# Study Guide: A Minibinder Against a Charged Helix with One Tyrosine

A single tyrosine sits among charged neighbours on a helix of the target, offering a flat aromatic surface where most of the surroundings offer charge. The target is amidophosphoribosyltransferase from Gammaproteobacteria, and the sequence shown may be one domain of it. The binder is a minibinder of 75 residues. Structures and outcomes here are all computed: the rankings express how good an interface is predicted to be, and no experiment stands behind them.

Target sequence: MTGGYYQTPIKQLLSDFKYRQQMSLARELAHFLARRIYKLIDQEIIAMPQAIQPVPLHWRRQAKRGFNQAQLIANELSQYLNIPVIENIKRLRSTQSQAELDAKQRQHNLDNAFQLRKPITYNSIALVDDVYTTGATMHEISETILQQQTIEIQHWAVARTIISD

Starting design: QKSSGERRAEAYRKLARYDDPEADRLFAESLAMLRGNPETQAIADELVEAILKAKTKEEARAVVEEYYRRAKRLQ

In silico complex, binder last:
């Protein structure tokens, strides 16, 4: 057995441990966010959205991690709030999407092109992001949706409430 | 009659009104250990209903702690 083969089993074990840690973290962040969402609803500051859309992970990070943390958070959050998870928005891959976009689309969505795969069938949704994604991405996704549909969109991000500001 | 999902959300909303993040964590962990298995789903439903019946923050905390220990034993 070569040294490379031994490294492969160890990498798989570390990857499995890392994934289980990310599931545990996603569960913790989801219940923290759900508790905050319910308090805001009780205070009449926000209304419960009809569905949640996790922010699509950048393709480079998806290939590196093998999972989308925002998706994991949304799945757990769906259980706590009893609202469905939707996948109506996808992130375009830079190499394929850039070549296929016309100049108008490039000008509007130059760095983080998002596409509405199909019409959203709800009148209100929330976008959910993980601990490490910026609010600029949610703003770009919202603009993509609102150019095609008139719906209410909330932005939910655990990282903004946890990172010391 | 409300679905089990609606009852679960109601229980979590009730817990959120208490200022006890540890109870919230234990509730979420207990449900995660109990869901997805037919033998333990009934216990998850019991936990939800016990939270809905609790009259105080202290009762709710005690319920969550008991079911957390029970869920741990069943793993």

The tyrosine is Tyr38. Along the same face of the target lie Arg27, Glu28, His31, Ala34, Arg35, Lys39 and Asp42. A second strip, Glu76, Gln79, Tyr80, Leu81 and Asn82, completes the site. The binder meets it mainly with helices 1 and 2 and the loop that follows helix 2. Each design below is compared with the template, meaning the best design so far. Try to guess each answer before reading it.

## Y12F/D24E

Y12F removes a hydroxyl from an aromatic residue in helix 1, and D24E lengthens an acid in helix 2 by one carbon. How does the design with both mutations compare with the template?

Result: It ranks lower, and the template stays. In the template, binder Tyr12 rests against target Tyr80, while binder Asp24 forms a salt bridge with target Arg35 and packs on it. With both mutations the model no longer settles on a trustworthy placement, so the new contacts can't be read. The pair alone doesn't show which mutation matters.

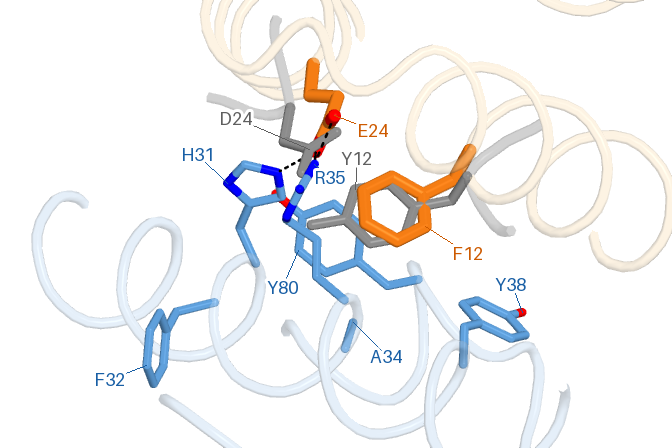
Close-up of Y12F/D24E, with the old side chains in gray, the new ones in orange and target residues, including His31, Arg35, Tyr38 and Tyr80, in blue. In every panel, a dashed line is a polar contact in that particular model; some don't hold up in repeat predictions, and the text doesn't count them.

## D24E

Now the helix 2 mutation stands alone: Asp24 becomes glutamate, and Tyr12 stays. What happens to the prediction?

Result: Predicted binding is greatly reduced, and the template is kept. Asp24 pairs with target Arg35, and glutamate has the same charge, yet the complex is no longer placed with confidence. Since charge is unchanged, the likely reason is size: the longer side chain may not suit the space beside Arg35. D24E is thus enough to cause a loss by itself, which leaves the effect of Y12F in the previous design unknown.

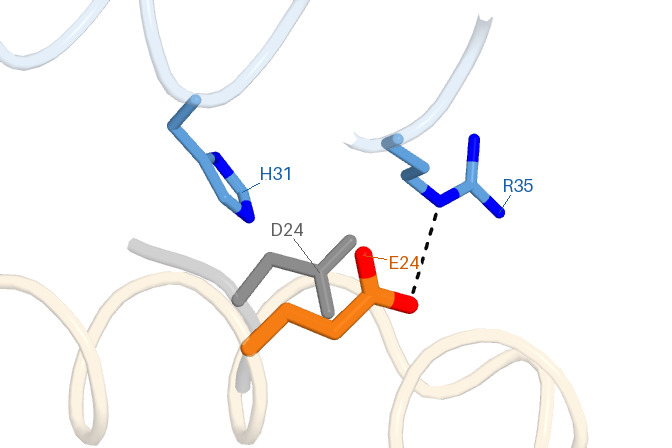
Close-up of D24E near target residues His31 and Arg35.

## Y12W/E29Y

In helix 1, Y12W swaps one aromatic side chain for a larger one. In helix 2, E29Y replaces an acid with an aromatic. Does this design rank above or below the template?

Result: It ranks far lower, so the template doesn't change. Tyr12 packs against target Tyr80, whereas Glu29 only grazes target Arg27. The variant has no dependable pose. Tryptophan's extra bulk could be hard to fit at position 12, but E29Y changes both size and charge, and the two effects can't be separated.

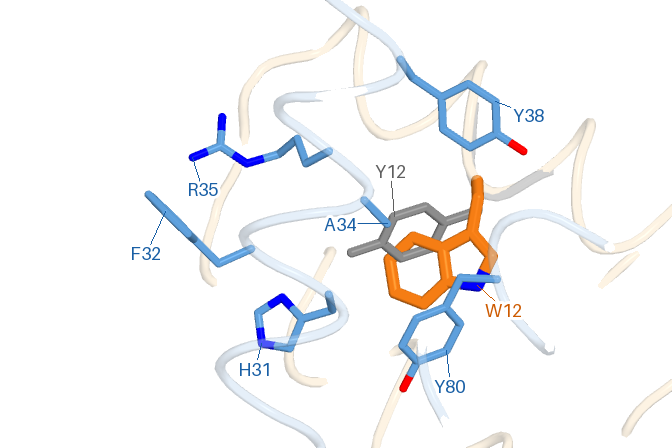
Close-up of Y12W, laid onto the earlier design's pose, with target residues including His31, Tyr38 and Tyr80.

## R25L/R35L

Two arginines become leucines, one in helix 2 and one in the loop after it. How does the design fare without these two positive charges?

Result: The modelled interaction gets much weaker, and the template remains in place. Arg25 lies against target His31. Arg35 forms a salt bridge with target Glu76, although it also sits near the like charge of target Arg27. Leucine can't form a salt bridge, which probably contributes to the loss. The model gives no reliable new contacts, and the pair doesn't divide the blame.

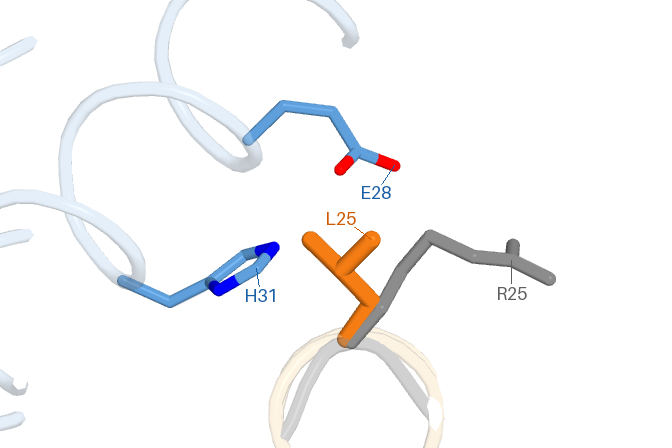
Close-up of R25L, laid onto the earlier design's pose, near target Glu28 and His31.

## E6S/Y12N

Both mutations are in helix 1. E6S trades an acid for a small polar residue, and Y12N trades an aromatic ring for a small amide. Where does the design rank?

Result: It ranks worse than the template, which is retained. Glu6 has only a marginal contact with target Asn82, while Tyr12 packs on target Tyr80. Asparagine has no ring to offer that tyrosine, a plausible reason for the drop. Still, the interface is not confidently modelled, and E6S can't be excluded as a contributor.

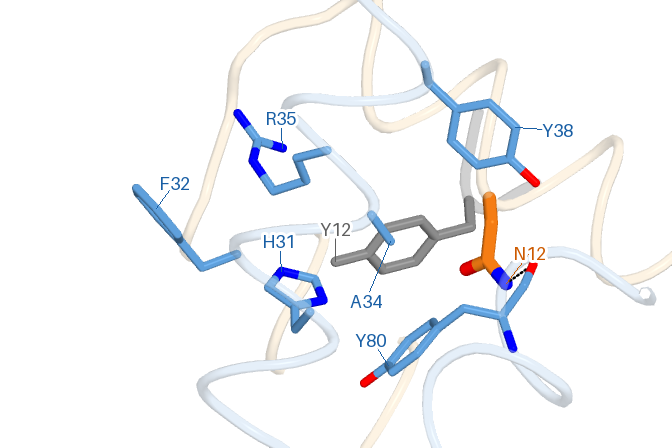
Close-up of Y12N, with target residues including His31, Tyr38 and Tyr80.

## R8W

Near the start of helix 1, R8W replaces a long, charged side chain with a bulky aromatic one. Does the aromatic serve as well?

Result: No, predicted binding is greatly reduced and the template carries on. Arg8 hydrogen-bonds to both the backbone and the side chain of target Gln79, and packs on it too. Tryptophan has much less capacity for hydrogen bonding, so it probably can't replace that set of contacts. Its own contacts are unknown, because no pose is predicted with confidence.

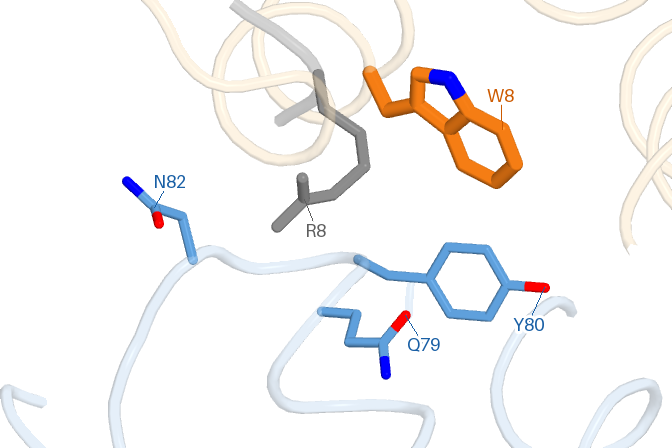
Close-up of R8W near target Gln79, Tyr80 and Asn82.

## A9V/R13F

These helix 1 mutations are one turn apart. A9V enlarges a small nonpolar residue, and R13F exchanges a positive charge for an aromatic ring. What is the combined outcome?

Result: The design ranks far worse, and the template is unchanged. Ala9 packs on target Leu81, and its backbone hydrogen-bonds to target Tyr38. Arg13 packs on Tyr38 and forms a salt bridge with target Asp42. Phenylalanine could in principle still meet the tyrosine, but it can't answer the acid, which may explain part of the loss. A9V might add to it, and the uncertain pose doesn't help to decide.

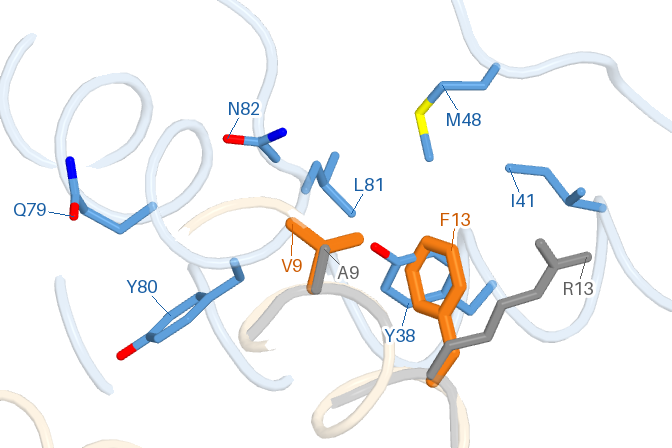
Close-up of R13F and A9V, laid onto the earlier design's pose, with target residues including Tyr38, Tyr80 and Leu81.

## R35Y

In the loop after helix 2, R35Y replaces arginine with tyrosine and changes nothing else. Is the charge needed here?

Result: The prediction suggests it is: the design ranks far lower, and the template holds. Arg35 makes a salt bridge with target Glu76 while lying close to target Arg27, a like charge. Tyrosine relieves that repulsion but also gives up the salt bridge, and the second effect appears to matter more. The replacement's actual contacts remain unresolved.

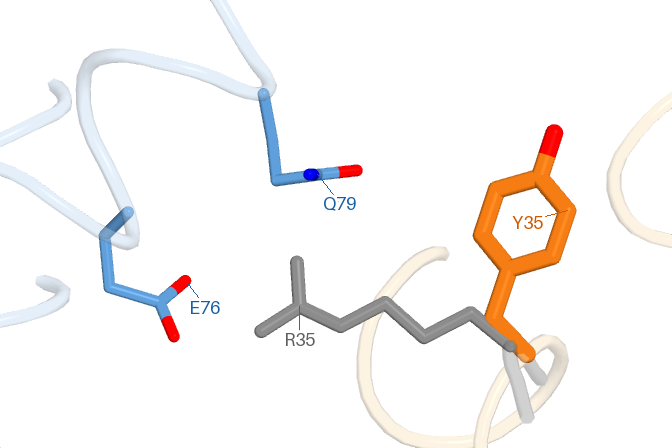
Close-up of R35Y, laid onto the earlier design's pose, near target Glu76 and Gln79.

## R25Q/E29M

Two charged residues of helix 2 become uncharged, arginine to glutamine and glutamate to methionine. How does the modelled interaction respond?

Result: It gets much weaker, and the template is not replaced. Arg25 packs on target His31, and Glu29 comes only slightly into contact with target Arg27. Neither contact looks large enough to account for so big a drop, and the variant lacks a confident placement. The contacts therefore don't explain this result, nor do they show which mutation is responsible.

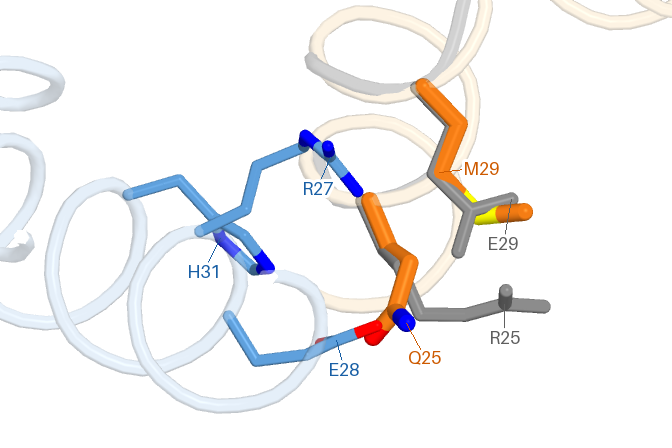
Close-up of R25Q/E29M, laid onto the earlier design's pose, near target Arg27, Glu28 and His31.

## R13H/P21E

R13H puts a smaller, aromatic side chain in helix 1, and P21E puts an acid at a proline position in helix 2. What does the pair do?

Result: Predicted binding is improved, and this design becomes the new template. Arg13 had packed on target Tyr38 and bridged to target Asp42. His13 still packs on Tyr38, and it packs on and hydrogen-bonds to Asp42. Position 21 keeps its packing on target Arg35. Histidine can offer both a ring and a polar group, which may suit this tyrosine and acid, while Glu21 brings a negative charge near an arginine. Some packing by Arg8 and Ala16 is lost, and the gain belongs to the pair, not to either mutation.

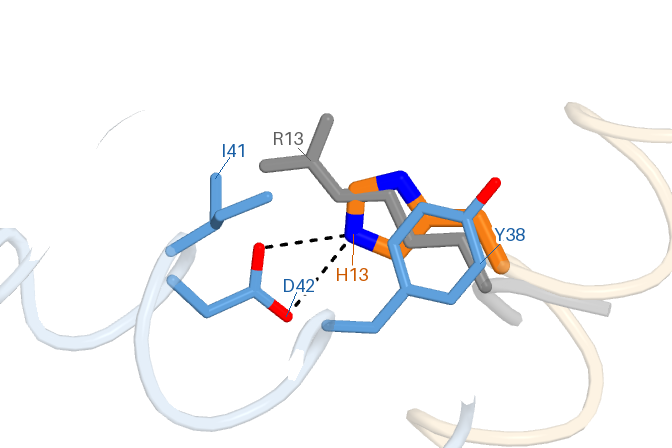
Close-up of R13H near target Tyr38, Ile41 and Asp42.

## E6Q

From here the template carries His13 and Glu21. In helix 1, E6Q neutralises an acid while almost keeping its size. Does that matter?

Result: Predicted binding is essentially unchanged, so the template stays. Glu6 touches target Asn82 only lightly, and Gln6 does the same. Position 6 is probably too marginal for its charge to count.

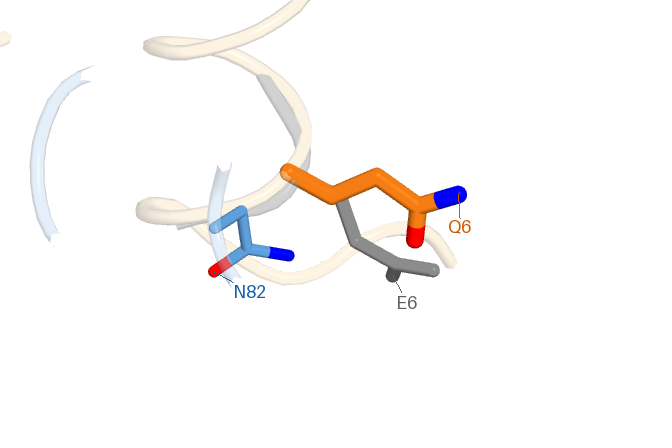
Close-up of E6Q near target Asn82.

## A9S/E49D

A9S adds a hydroxyl in helix 1, and E49D shortens an acid in helix 3. How does the design compare?

Result: It ranks lower, and the template is kept. Ala9 packs on target Leu81 and gives a backbone hydrogen bond to target Tyr38. Ser9 keeps that bond and adds others, to Tyr38 and to the backbone of Tyr80 and Leu81. Position 49 has no lasting target contact in either design, and Arg35 even gains a hydrogen bond to target Gln79. More hydrogen bonds accompany a worse rank, and the contacts don't say why.

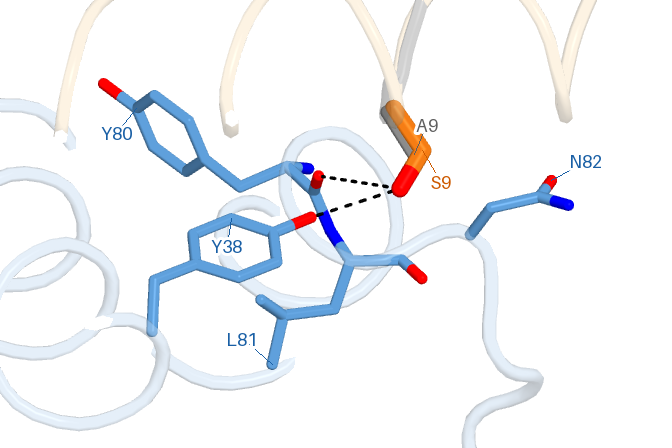
Close-up of A9S near target Tyr38, Tyr80, Leu81 and Asn82.

## A9S

The same serine is now tested without the helix 3 change. Does the outcome differ?

Result: The modelled interaction again gets weaker, and the template remains. Ser9 makes the same added hydrogen bonds, but its packing on target Leu81 is no longer listed. Elsewhere, Ala32 loses its packing on target Arg27, and Arg35 loses its salt bridge with target Glu76. A polar group beside a leucine may cost more than its new bonds return. A9S is sufficient for a loss without E49D.

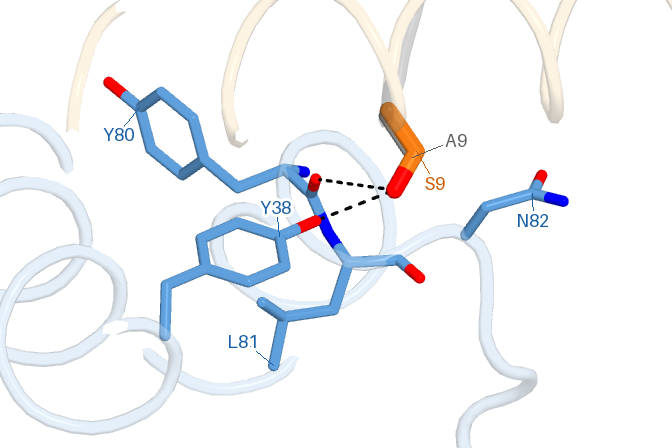
Close-up of A9S, tested alone, near target Tyr38, Tyr80, Leu81 and Asn82.

## R25A/R35H

R25A shortens an arginine in helix 2 to a methyl group, and R35H puts histidine in the following loop. What is the result of changing both?

Result: The design ranks worse, leaving the template as it was. In this template Arg25 is only lightly in contact with target Glu28 and His31, and Ala25 barely reaches His31. At position 35 the salt bridge with target Glu76 disappears, and His35 has just a slight contact with target Gln79. Loss of that charge pairing is the likelier cause, though R25A may contribute.

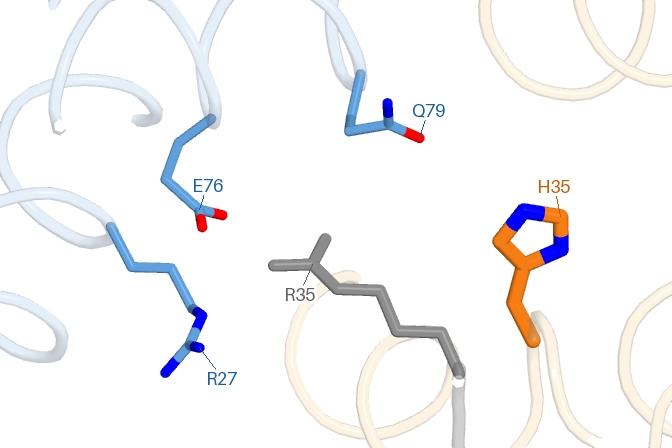
Close-up of R35H near target Arg27, Glu76 and Gln79.

## H13R/D20W

H13R restores the starting arginine in helix 1, while D20W places a large aromatic in the loop between helices 1 and 2. Where does this design land?

Result: It ranks far lower, and the template is retained. His13 had packed on target Tyr38 and Asp42 and hydrogen-bonded to the acid, while Asp20 sat at the edge of target Arg35. The new side chains have no confidently modelled contacts. Replacing an acid near an arginine with a bulky neutral group may be unfavourable, but the share of each mutation is unknown.

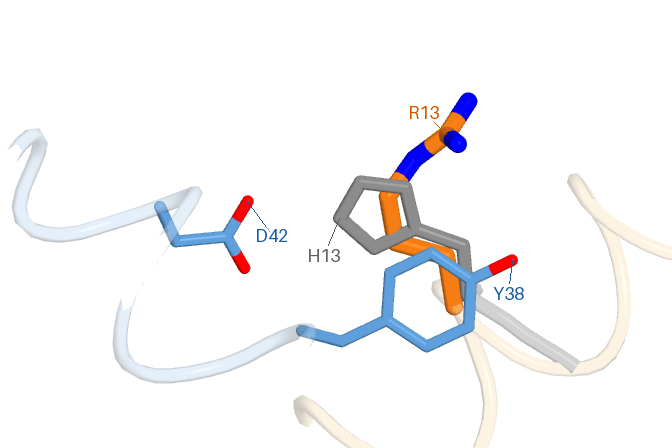
Close-up of H13R near target Tyr38 and Asp42.

## A16V

In helix 1, A16V enlarges a small nonpolar side chain by two carbons. What does the added bulk do?

Result: The design ranks far better and becomes the new template. Ala16 had only slight contact with target Arg35, Tyr38 and Lys39, and Val16 packs on all three. Neighbouring Arg17 also gains packing on target Asp42. The larger nonpolar surface probably fills space that alanine left underused. As a single mutation, A16V can be credited with the whole gain.

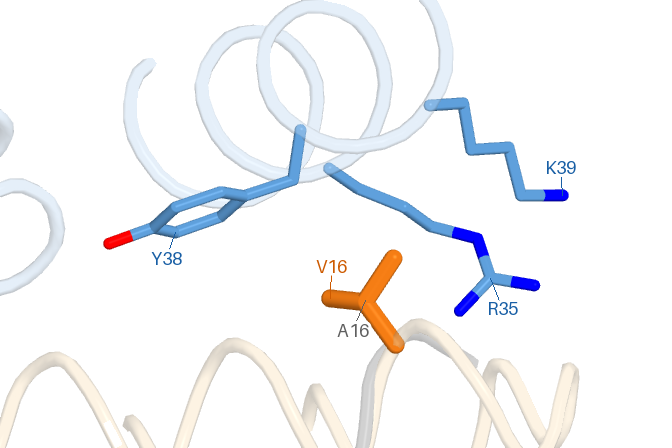
Close-up of A16V near target Arg35, Tyr38 and Lys39.

## A9S/A32E

The template now carries His13, Val16 and Glu21. A9S returns in helix 1, joined by A32E, which adds an acid in helix 2. Does the pair help this template?

Result: Predicted binding is reduced, and the template stands. Position 9 packs on target Leu81 both before and after. Ala32 packs on target Arg27, and Glu32 keeps that packing and adds a salt bridge, but it also lies close to the like charge of target Glu76. That repulsion may offset the new attraction. A9S lost ground alone in the previous template, so it may share the blame.

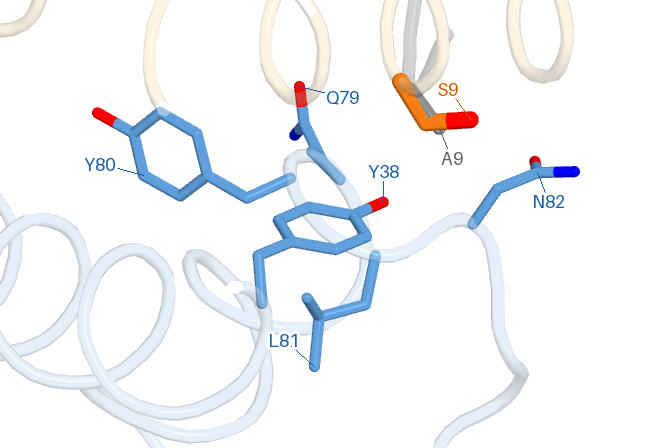
Close-up of A9S, tested with A32E, near target Tyr38, Gln79, Tyr80, Leu81 and Asn82.

## R25M

In helix 2, R25M replaces a charged side chain with a long, flexible, uncharged one. Is the charge missed?

Result: Apparently not, as the design ranks about level with the template, which is kept. Arg25 packs on target His31, and so does Met25. Packing, not charge, seems to be the useful part of this contact.

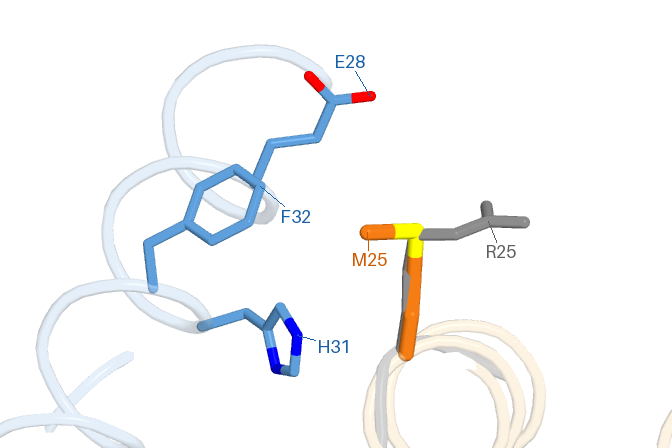
Close-up of R25M near target Glu28, His31 and Phe32.

## Y12F/V63I

Y12F again removes the helix 1 hydroxyl, this time alongside V63I, a small nonpolar enlargement in helix 4. How does the pair rank?

Result: There is no real change in predicted binding, and the template is not replaced. Tyr12 hydrogen-bonds to the backbone and side chain of target His31 and packs on target Ala34, Tyr38 and Tyr80. Phe12 loses those hydrogen bonds but packs on all three, and on His31 and Arg35 as well. The retained ring may compensate for the missing hydroxyl. Position 63 has no steady target contact before or after.

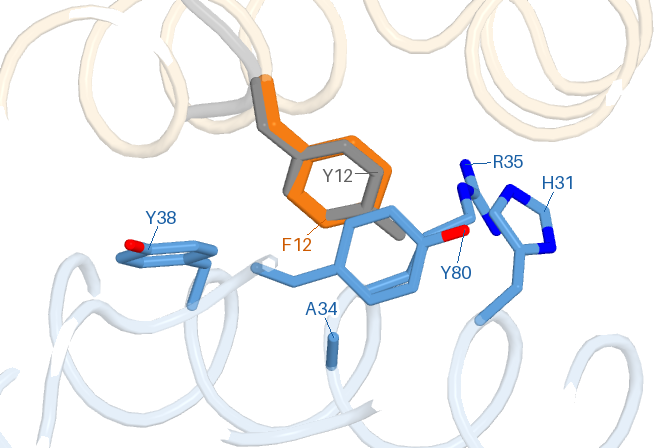
Close-up of Y12F near target His31, Ala34, Arg35, Tyr38 and Tyr80.

## The Final Design

The best design overall carries R13H/A16V/P21E and ranks far better than the starting design, with a confidently predicted interface.

Final design: QKSSGERRAEAYHKLVRYDDEEADRLFAESLAMLRGNPETQAIADELVEAILKAKTKEEARAVVEEYYRRAKRLQ

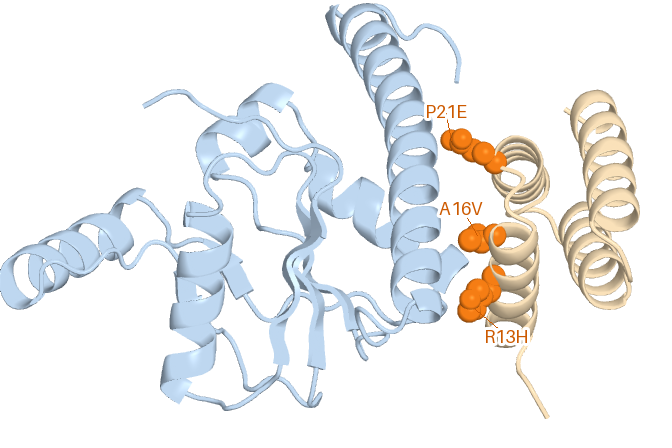
The whole final complex, with the target in pale blue, the binder in pale orange and the side chains that differ from the start as orange spheres.

## What This Target Wants from a Binder

The predictions favor a helix 1 that matches the target's mixture of rings and charges. Position 16 gives the clearest lesson: valine packs on Arg35, Tyr38 and Lys39 where alanine hardly reaches them. At position 13, histidine meets both Tyr38 and Asp42, though its gain came with P21E, and the losses of phenylalanine and restored arginine also came in pairs. Position 12 suits an aromatic ring. Phenylalanine held level in the later template, while tryptophan and asparagine appeared only in losing pairs.

Charge matters most where it has a partner. Arginine at position 8 serves Gln79, and tryptophan there fares far worse. Arginine at position 35 pairs with Glu76. Tyrosine alone is a large loss, and leucine and histidine lose in pairs. Aspartate at position 24 pairs with Arg35, and even glutamate is a poor substitute. An acid at position 21, near the same arginine, belongs to a winning pair.

Some positions ask for restraint. Position 9 is best left as alanine, since serine alone lowers the rank despite extra hydrogen bonds. Position 32 also favors a small residue, with some doubt, because glutamate was tried only beside A9S. Position 25 needs packing on His31 more than charge, as methionine shows in the later template, while position 6 tolerates glutamine. The general advice is to fill gaps beside Tyr38 with modest nonpolar bulk, keep well-paired charges at their existing length, and avoid counting hydrogen bonds as proof of a better interface.